# Mutating a nanobody against a Streptomyces PP2C family protein-serine/threonine phosphatase

Target sequence: MRFTLGDSVGKGLQAAAAAEEASALVRREAGRGLPPGEVLGRLNTALAGASPSMDPVFCSALHGVAEIGEGPGCRLTVRLANAGHLPALVVRSDGRLERLYPTGPLAGILPGAEFGTAGSVLEEGDLLLCYTDGLLDAQCEGGRLGEGPVVAAARAHAGRPPEELVGALARTLSAPGVMACDDVAVLALRPAAA

Starting nanobody, numbered sequentially rather than by an antibody scheme: QVQLQESGGGLVEAGGSLRLSCLGSGLFSRFHHIGWFRQAPGKEREFVASIRSRTGTTNYADSVKGRFTISRDNAKNTVYLQMSSLKPEDTAVYYCAGFKLGEDPVWGQGTQVTVSS

Co-folded model of the target and the binder:
Amino acid sequence: MRFTLGDSVGKGLQAAAAAEEASALVRREAGRGLPPGEVLGRLNTALAGASPSMDPVFCSALHGVAEIGEGPGCRLTVRLANAGHLPALVVRSDGRLERLYPTGPLAGILPGAEFGTAGSVLEEGDLLLCYTDGLLDAQCEGGRLGEGPVVAAARAHAGRPPEELVGALARTLSAPGVMACDDVAVLALRPAAA
Amino acid sequence: QVQLQESGGGLVEAGGSLRLSCLGSGLFSRFHHIGWFRQAPGKEREFVASIRSRTGTTNYADSVKGRFTISRDNAKNTVYLQMSSLKPEDTAVYYCAGFKLGEDPVWGQGTQVTVSS
């Protein structure tokens, strides 16, 4: 199973067209079975080769592969590449949190950039959480939401169904006095129990 | 609306050092990424360095790795480019840019750096 999360810099028709082309490229290269780092490398090359007469279009993107491990129990092997996006958060069933950091710069910003692969093995009850800056930038009393409530929600829902964590984050964004100022995306992955 | 203003450019001999500053009229924390770019005469604008606002993660063009350092001082709302071991090839107009995902980039007006032999 492959997954992708990201956002583009810029707006207007040129940025929207570039974002659509980038999304199509990622789907096409992922469909060829390329490693996550190579998928983001192809994205980087395409964006860096965009018209030099336009404002540059950069993209933060996370692309990964989740594969069911062999042997007893529910186990999911995750490998991902991260082009300048927020760290992916591994939520262990016992409440420990681990981060999978960026493996390269923003896509399109540095021609010839290479993207590494970071990974984790998710055991039963573990969760991988990915999200966009729009979640952290939501306006609330006293400023922006920030990472604190997201981390707190992740700890509180450790070992629980991922739908409950996603629901808790959605309720936080819907709370009185909270306003999302940008698009928000959240992705949660867990080992499937039969 | 945030406006960016670069300063610290000038004439310097090869091997010398300069520190460029980028001052924002509003909080840099609203940008997801802040970067330095440069444009030499007759050439296209090229990436130099960037910093991710939330994590402090930095990235550099290969041509400047080990010689240039991007940093940020949140108290002064300023981003810096410390340049050392300067070469004539570093001669360019240097631009500061702020990037907020889903918005157009904000560019400064640029500051000239000239490296003489």
């Amino acid at each position: 199973m492959r997954f992708t999360l990201g956002d583009s810099v810029g707006k207007g028709l040129q940025a929207a067209a570039a974002a659509e082309e980038a999304s199509a490229l990622v789907r096409r290269e992922a469909g060829r079975g390329l490693p996550p780092g190579e998928v983001l490398g192809r994205l980087n090359t395409a964006l860096a080769g965009a018209s030099p007469s336009m404002d540059p279009v950069f993209c933060s993107a996370l692309h990964g592969v989740a594969e069911i491990g062999e042997g007893p129990g529910c186990r999911l092997t995750v490998r991902l590449a991260n082009a300048g996006h927020l760290p992916a958060l591994v939520v262990r069933s016992d409440g420990r949190l681990e981060r999978l950091y960026p493996t390269g710069p923003l896509a399109g910003i540095l021609p010839g950039a290479e993207f590494g692969t970071a990974g984790s093995v998710l055991e039963e009850g573990d969760l991988l959480l990915c999200y966009t800056d729009g979640l952290l930038d939501a306006q609330c009393e006293g400023g922006r939401l920030g990472e604190g409530p997201v981390v707190a929600a992740a700890r509180a829902h450790a070992g629980r169904p991922p739908e409950e964590l996603v629901g808790a984050l959605a309720r936080t964004l819907s709370a009185p006095g909270v306003m999302a100022c940008d698009d928000v995306a959240v992705l949660a992955l867990r080992p499937a129990a039969a | 609306q945030v406006q960016l203003q670069e300063s610290g450019g000038g004439l310097v001999e090869a091997g010398g050092s300069l520190r460029l500053s980028c001052l924002g009229s509003g909080l840099f924390s609203r940008f997801h990424h802040i970067g330095w770019f440069r444009q030499a005469p007759g050439k296209e604008r090229e990436f130099v360095a960037s910093i991710r606002s939330r994590t402090g993660t930095t990235n550099y063009a290969d041509s400047v790795k080990g010689r240039f350092t991007i940093s940020r001082d949140n108290a002064k709302n300023t981003v810096y480019l410390q340049m050392s071991s300067l070469k004539p090839e570093d001669t360019a107009v240097y631009y500061c840019a702020g990037f907020k995902l889903g918005e157009d980039p904000v560019w400064g007006q640029g500051t000239q750096v000239t490296v003489s032999s």

All structures here are computer models, and all binding effects are predicted from them rather than measured.

## Contacts with target Ser8, Gly84 and the Pro105 loop

Problem 1. Binder Ser50, in CDR2, grazes target Ile109. Is Ser50 to Lys predicted to enhance binding over the template, meaning the best design so far?

Solution. No, predicted binding drops sharply, and the template stays. The model finds no reliable pose. A long, charged side chain probably fits poorly beside this nonpolar residue.

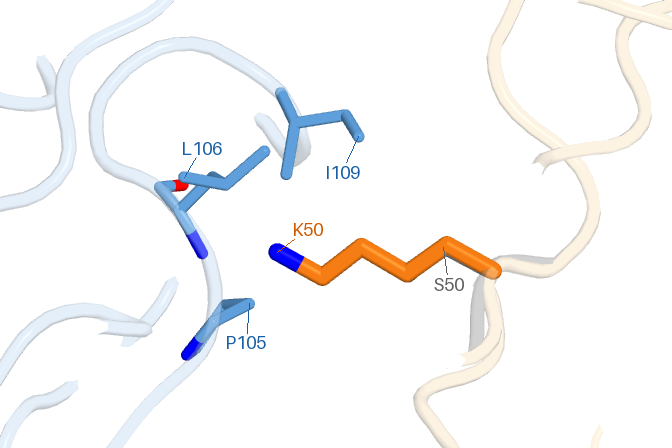
Ser50 to Lys, laid onto the template's pose near target Pro105, Leu106 and Ile109, with the old side chain gray, the new one orange and target residues blue. Only one of the repeated predictions is pictured each time, with dashes for its possible hydrogen bonds; the description keeps to bonds found in a majority of the models.

Problem 2. Binder Gly102, in CDR3, shares a backbone hydrogen bond with target Ser8. Is the Gly102 to Ile variant predicted to bind more strongly or weakly than the template?

Solution. More weakly, so the mutation is dropped. The pose becomes uncertain. Close backbone pairing may leave little room for a side chain.

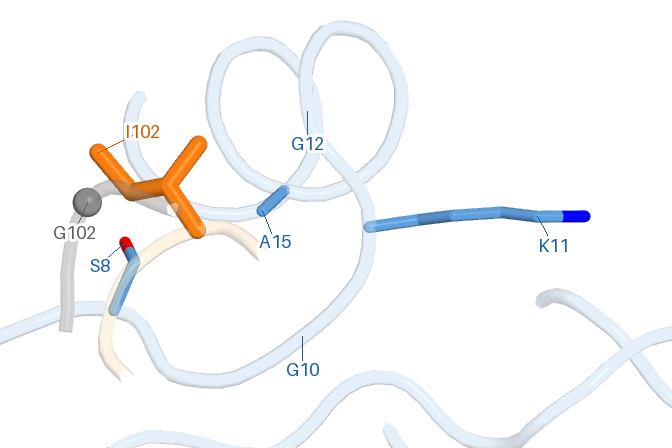
Gly102 to Ile, with target Ser8, Gly10 and Lys11.

Problem 3. Binder Arg52 forms a salt bridge with target Asp133, hydrogen-bonds to the Gly84 backbone and touches Leu86. Binder Pro105 rests on target Val9. Identify the predicted impact of Arg52 to Asn together with Pro105 to Tyr.

Solution. Predicted binding strength is essentially unaffected, and neither mutation is kept. Asn52 holds no lasting contact, and binder His33 leaves target Gly84. Tyr105 lies against target Val9, Asp55, Pro56 and Phe58 and hydrogen-bonds to the Pro56 backbone. Gains and losses may cancel.

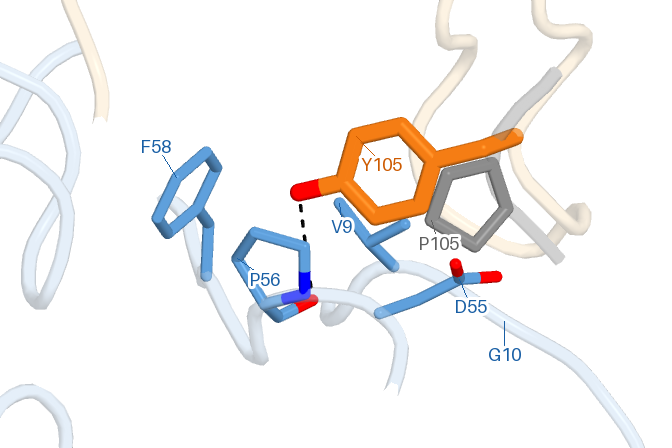
Pro105 to Tyr, with target Val9, Asp55, Pro56 and Phe58.

Problem 4. Binder His33 sits against target Gly84 and Leu106, and binder Asn59 against target Pro105. Classify the predicted effect of His33 to Tyr with Asn59 to Ser: enhancing, neutral or detrimental?

Solution. Detrimental, so the template stands. No dependable pose emerges. Tyrosine may be too large or serine too short, but this round cannot separate them.

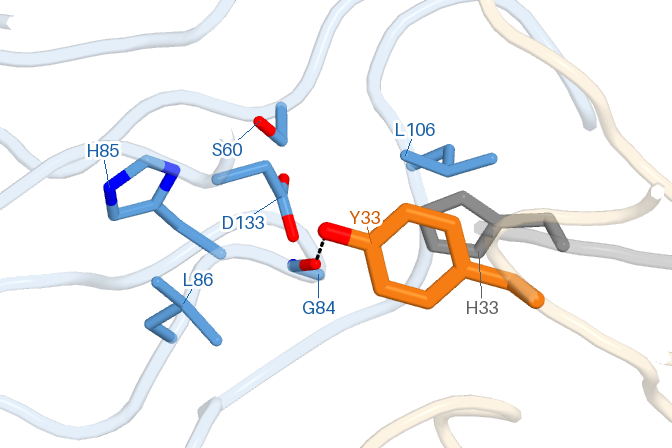
His33 to Tyr, with target Gly84, Leu106 and Asp133.

Problem 5. Binder Gly102 pairs with the backbone of target Ser8. Does Gly102 to Leu enhance predicted binding?

Solution. No, it reduces predicted binding and is discarded. The pose is again uncertain. With both leucine and isoleucine disfavored, this position likely needs glycine's small size or flexibility.

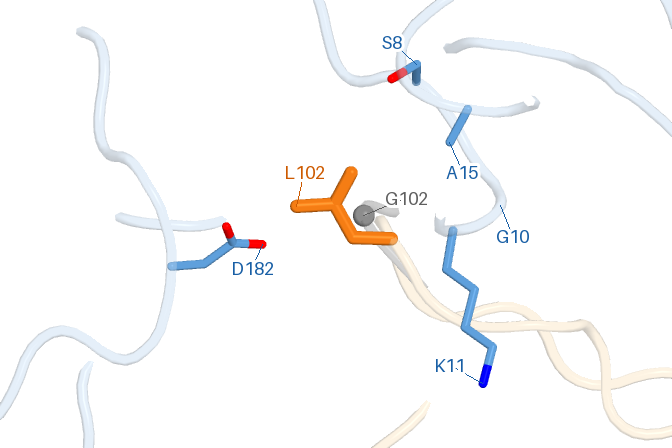
Gly102 to Leu, with target Ser8, Gly10 and Asp182.

Problem 6. Binder Asn59 touches target Pro105. Is the Asn59 to Arg variant a stronger or weaker binder in the model?

Solution. Weaker, and the template is unchanged. The variant cannot be placed with confidence. Arginine's length and charge may suit this largely nonpolar loop poorly.

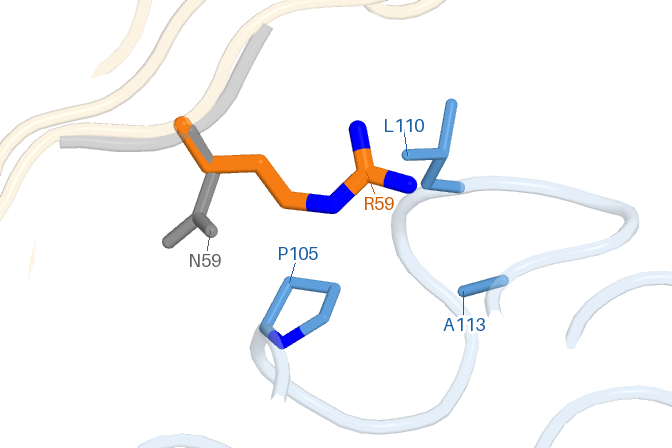
Asn59 to Arg, laid onto the template's pose near target Pro105, Leu110 and Ala113.

## The surface from target Gly84 to Arg144

Problem 7. Binder Arg54 touches target Leu136 and forms a salt bridge with Asp137, while lying near the like-charged Arg144. Identify the predicted impact of Arg54 to Tyr.

Solution. Predicted binding strength increases greatly, and this variant becomes the template. Tyr54 packs against target Leu86 and Leu136 and hydrogen-bonds to Asp137, Arg144 and the Leu136 backbone. Binder Lys100 gains a salt bridge with target Asp137, and binder Arg52 reaches target His85. The neutral ring probably relieves repulsion while covering the leucines.

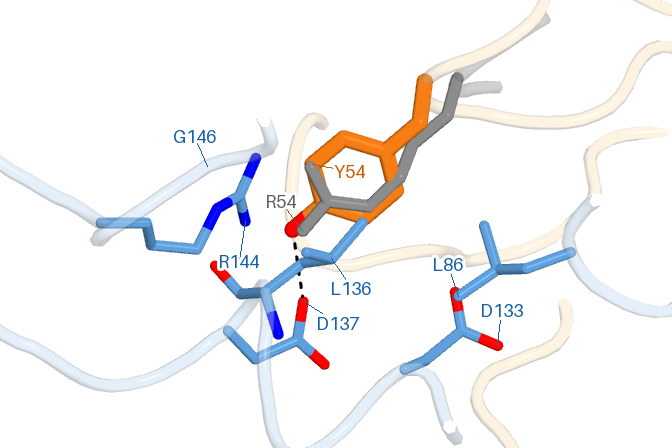
Arg54 to Tyr, with target Leu86, Leu136, Asp137 and Arg144.

Problem 8. Binder His33 now hydrogen-bonds to the backbone of target Gly84, besides touching Gly84 and Leu106. Classify the effect of His33 to Leu on predicted affinity.

Solution. Strongly detrimental, so histidine stays. The model settles on no clear pose. Leucine's side chain cannot hydrogen-bond, and histidine's compact, polar ring probably fits this spot particularly well.

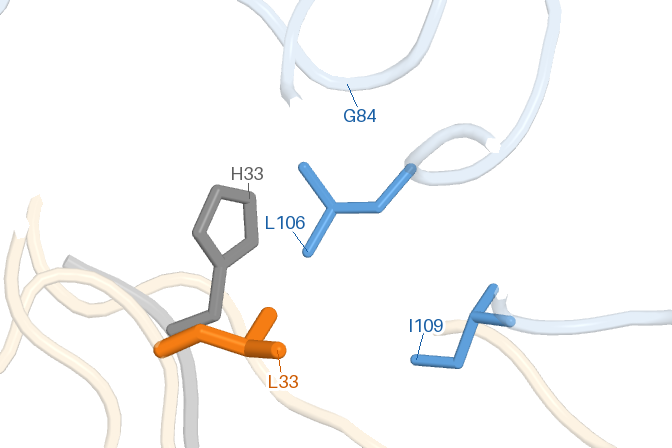
His33 to Leu, with target Gly84, Leu106 and Ile109.

## CDR3 beside target Gly10 and Lys11

Problem 9. Binder Glu103 makes a backbone-to-backbone hydrogen bond with target Gly10. Does Glu103 to Gly enhance predicted binding?

Solution. No, predicted binding falls, and the mutation is dropped. That bond survives, but in CDR2, Arg52 loses target His85, Tyr54 its bond to the target Leu136 backbone, and Thr57 its packing on target Pro102. The binder may be shifting slightly.

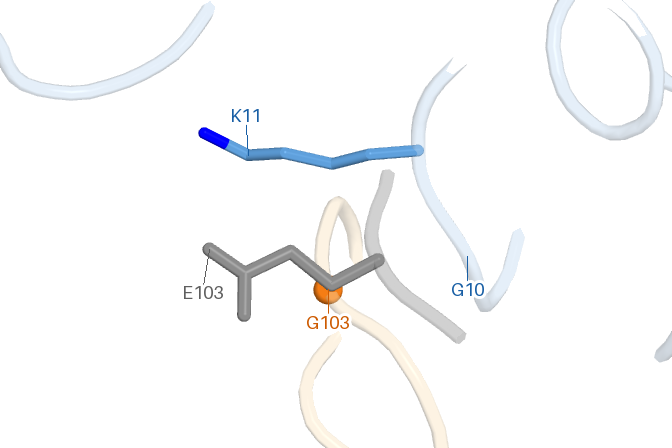
Glu103 to Gly, with target Gly10 and Lys11.

Problem 10. Binder Glu103 pairs with target Gly10 through its backbone. Is the Glu103 to Ser variant expected to bind more strongly or weakly?

Solution. More weakly, so glutamate remains. The backbone bond persists, and the same CDR2 contacts disappear. The local contacts do not explain glutamate's advantage.

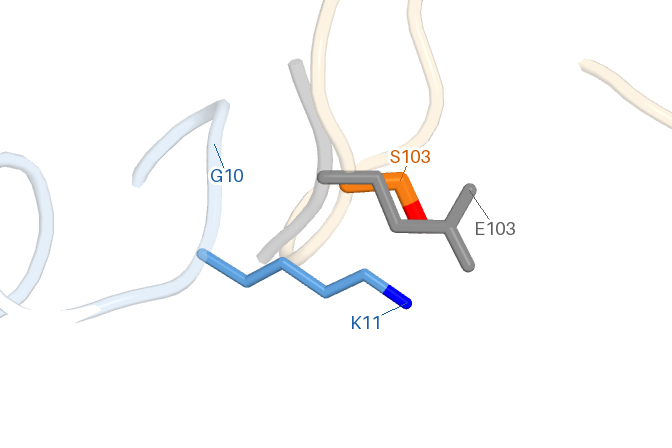
Glu103 to Ser, with target Gly10 and Lys11.

Problem 11. Binder Asp104 hydrogen-bonds to the backbone of target Lys11. Identify the predicted impact of Asp104 to Arg.

Solution. Predicted binding strength decreases steeply, and the template stands. Arg104 trades that bond for a salt bridge with target Asp55, and binder Phe99 loses target Val9. The short acidic side chain likely anchors CDR3 in a way the new bridge cannot.

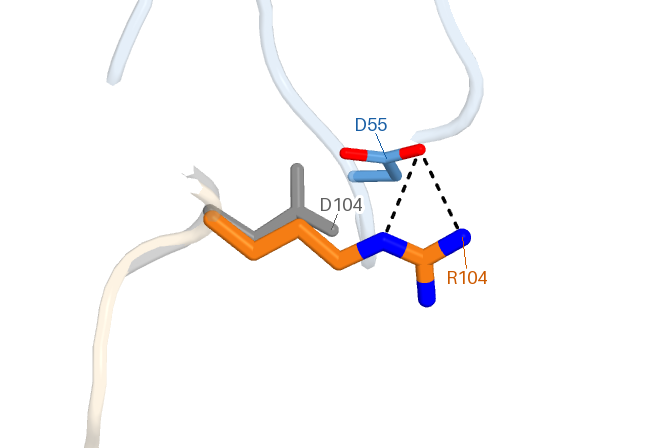
Asp104 to Arg, with the old binder laid onto the new pose near target Asp55.

## The CDR loops around target Asp133

Problem 12. Binder Arg52 touches target His85 and Leu86, hydrogen-bonds to the Gly84 backbone and forms a salt bridge with Asp133. Classify the effect of Arg52 to Gln on predicted affinity.

Solution. Enhancing, and this variant is the new template. Gln52 gives up the salt bridge but hydrogen-bonds to the backbones of target Gly84 and His85. A neutral amide is probably easier to bury here, and glutamine may reach where the shorter asparagine of round 3 does not.

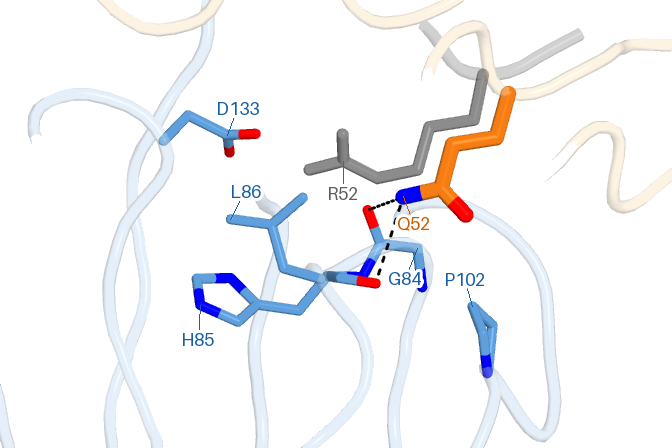
Arg52 to Gln, with target Gly84, His85, Leu86 and Asp133.

Problem 13. Binder His32, in CDR1, rests on target Asp133 and hydrogen-bonds to Asp137. Does His32 to Ser enhance predicted binding?

Solution. No, predicted binding is about the same, and histidine is retained. Ser32 only brushes target Asp133, suggesting that histidine's contacts add little overall.

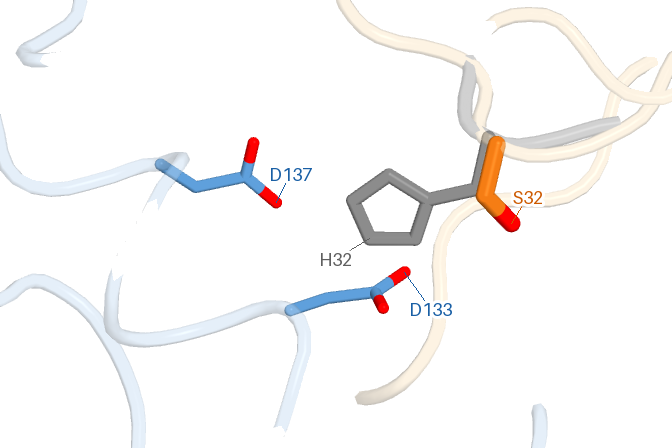
His32 to Ser, with target Asp133 and Asp137.

Problem 14. Binder Thr57 skims target Tyr101 and Pro102, while binder Leu101 contacts target Asp7, Ser8, Ser60 and Asp133. Is the variant with Thr57 to Ile and Leu101 to Phe predicted to be stronger or weaker?

Solution. Stronger, and both mutations join the template. Ile57 packs against target Tyr101 and Thr103, and Phe101 adds target Val9 and Leu106 to leucine's contacts. Hydrogen bonds also appear from the binder Ser29 backbone to target Arg144, and from binder Tyr54 to the target Asp137 backbone. Fuller nonpolar packing probably helps, though neither mutation can be credited alone.

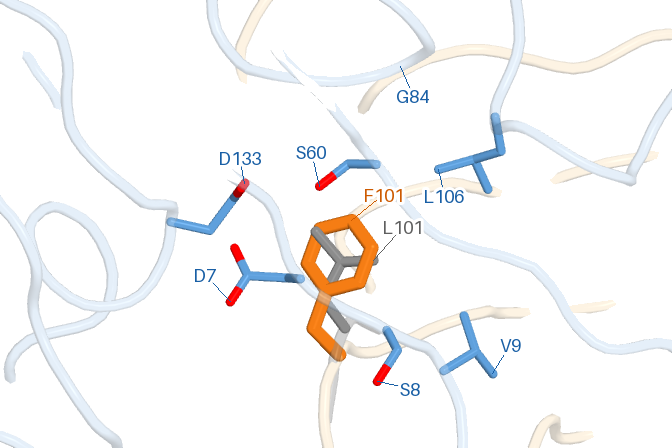
Leu101 to Phe, with target Asp7, Ser8, Val9, Ser60, Leu106 and Asp133.

Problem 15. Binder Phe28, in CDR1, has no consistent contact with the target. Identify the predicted impact of Phe28 to His.

Solution. Predicted binding strength is largely unaffected, so the template stays. His28 just grazes target Arg144, probably too lightly to matter.

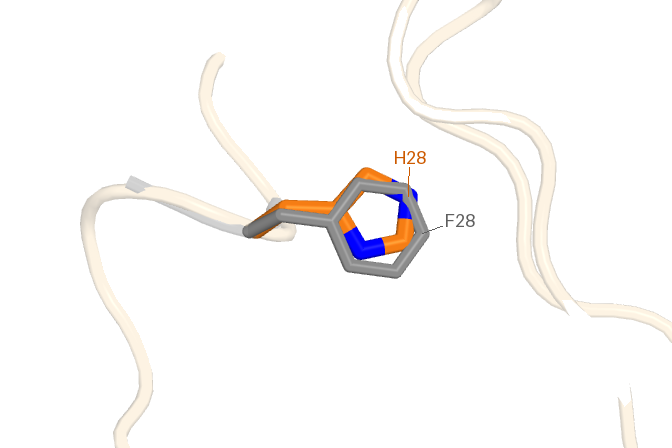
Phe28 to His, with no target residue close enough to be drawn.

Problem 16. Binder Tyr54 lies against target Leu86, Leu136 and Arg144, hydrogen-bonding to Asp137, Arg144 and the backbones of Leu136 and Asp137. Classify the effect of Tyr54 to Trp on predicted affinity.

Solution. Neutral, and tyrosine is kept. Trp54 covers target Leu136, Arg144 and Gly146 and hydrogen-bonds only to Asp137. An uncharged aromatic ring seems to matter more than the full set of hydrogen bonds.

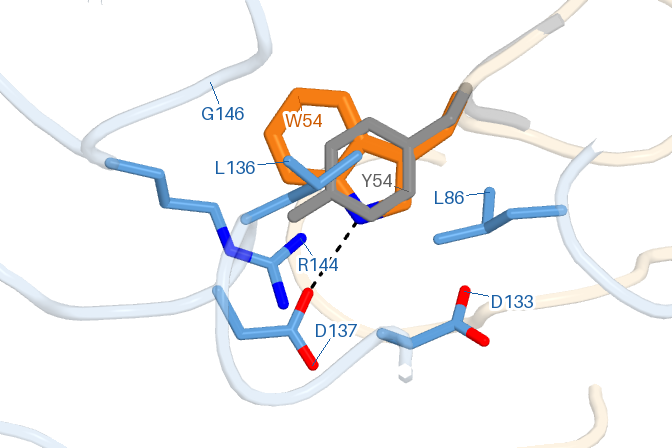
Tyr54 to Trp, with target Leu136, Asp137, Arg144 and Gly146.

Problem 17. Binder Phe101 contacts target Asp7, Ser8, Val9, Ser60, Leu106 and Asp133, and binder Glu103 pairs with the target Gly10 backbone. Does Phe101 to Gln with Glu103 to Asn enhance predicted binding?

Solution. No, predicted binding weakens, and both are dropped. Gln101 touches only target Asp7 and Ser8. Asn103 keeps the backbone pairing, but binder Tyr54 loses its bonds to the target's backbone. Lost packing may contribute, as may removing Glu103, given rounds 9 and 10.

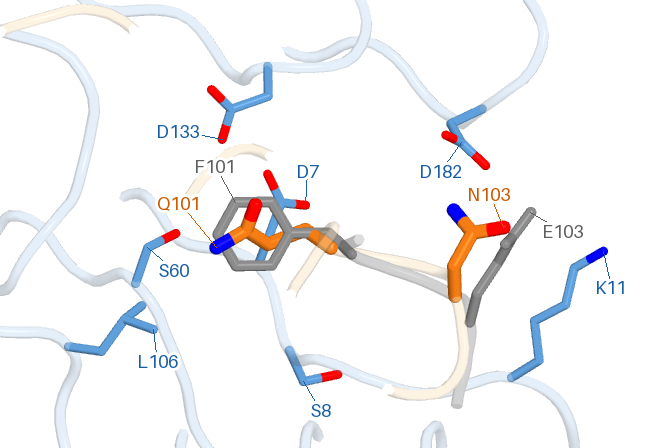
Phe101 to Gln and Glu103 to Asn, with target Asp7, Ser8, Lys11 and Leu106.

## The whole interface

The best design comes from round 14 and carries Arg52 to Gln, Arg54 to Tyr, Thr57 to Ile and Leu101 to Phe. It is predicted to bind far better than the starting nanobody, with a confidently modelled interface.

Final sequence: QVQLQESGGGLVEAGGSLRLSCLGSGLFSRFHHIGWFRQAPGKEREFVASIQSYTGITNYADSVKGRFTISRDNAKNTVYLQMSSLKPEDTAVYYCAGFKFGEDPVWGQGTQVTVSS

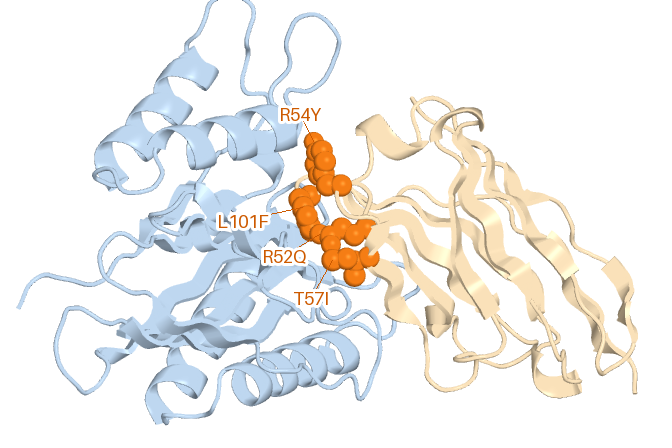
The final complex, with the target pale blue, the binder pale orange and the side chains that differ from the start as orange spheres.

In CDR2, the predictions favor an uncharged aromatic at position 54, between target Leu136 and Arg144, and glutamine at 52 to meet the Gly84 and His85 backbones. Both outperform arginine despite its salt bridges. The nonpolar pair Ile57 and Phe101 is also favored.

They favor keeping the binder's Gly102, Glu103 and Asp104 along target Ser8 to Lys11, His33 against target Gly84, and the framework's Phe37 and Phe47 on target Ile109, although those two are never varied. Binder positions 28 and 32 appear more tolerant.

They disfavor long, positive side chains at binder positions 50, 59 and 104, bulk at 102, leucine at 33 and small replacements at 103.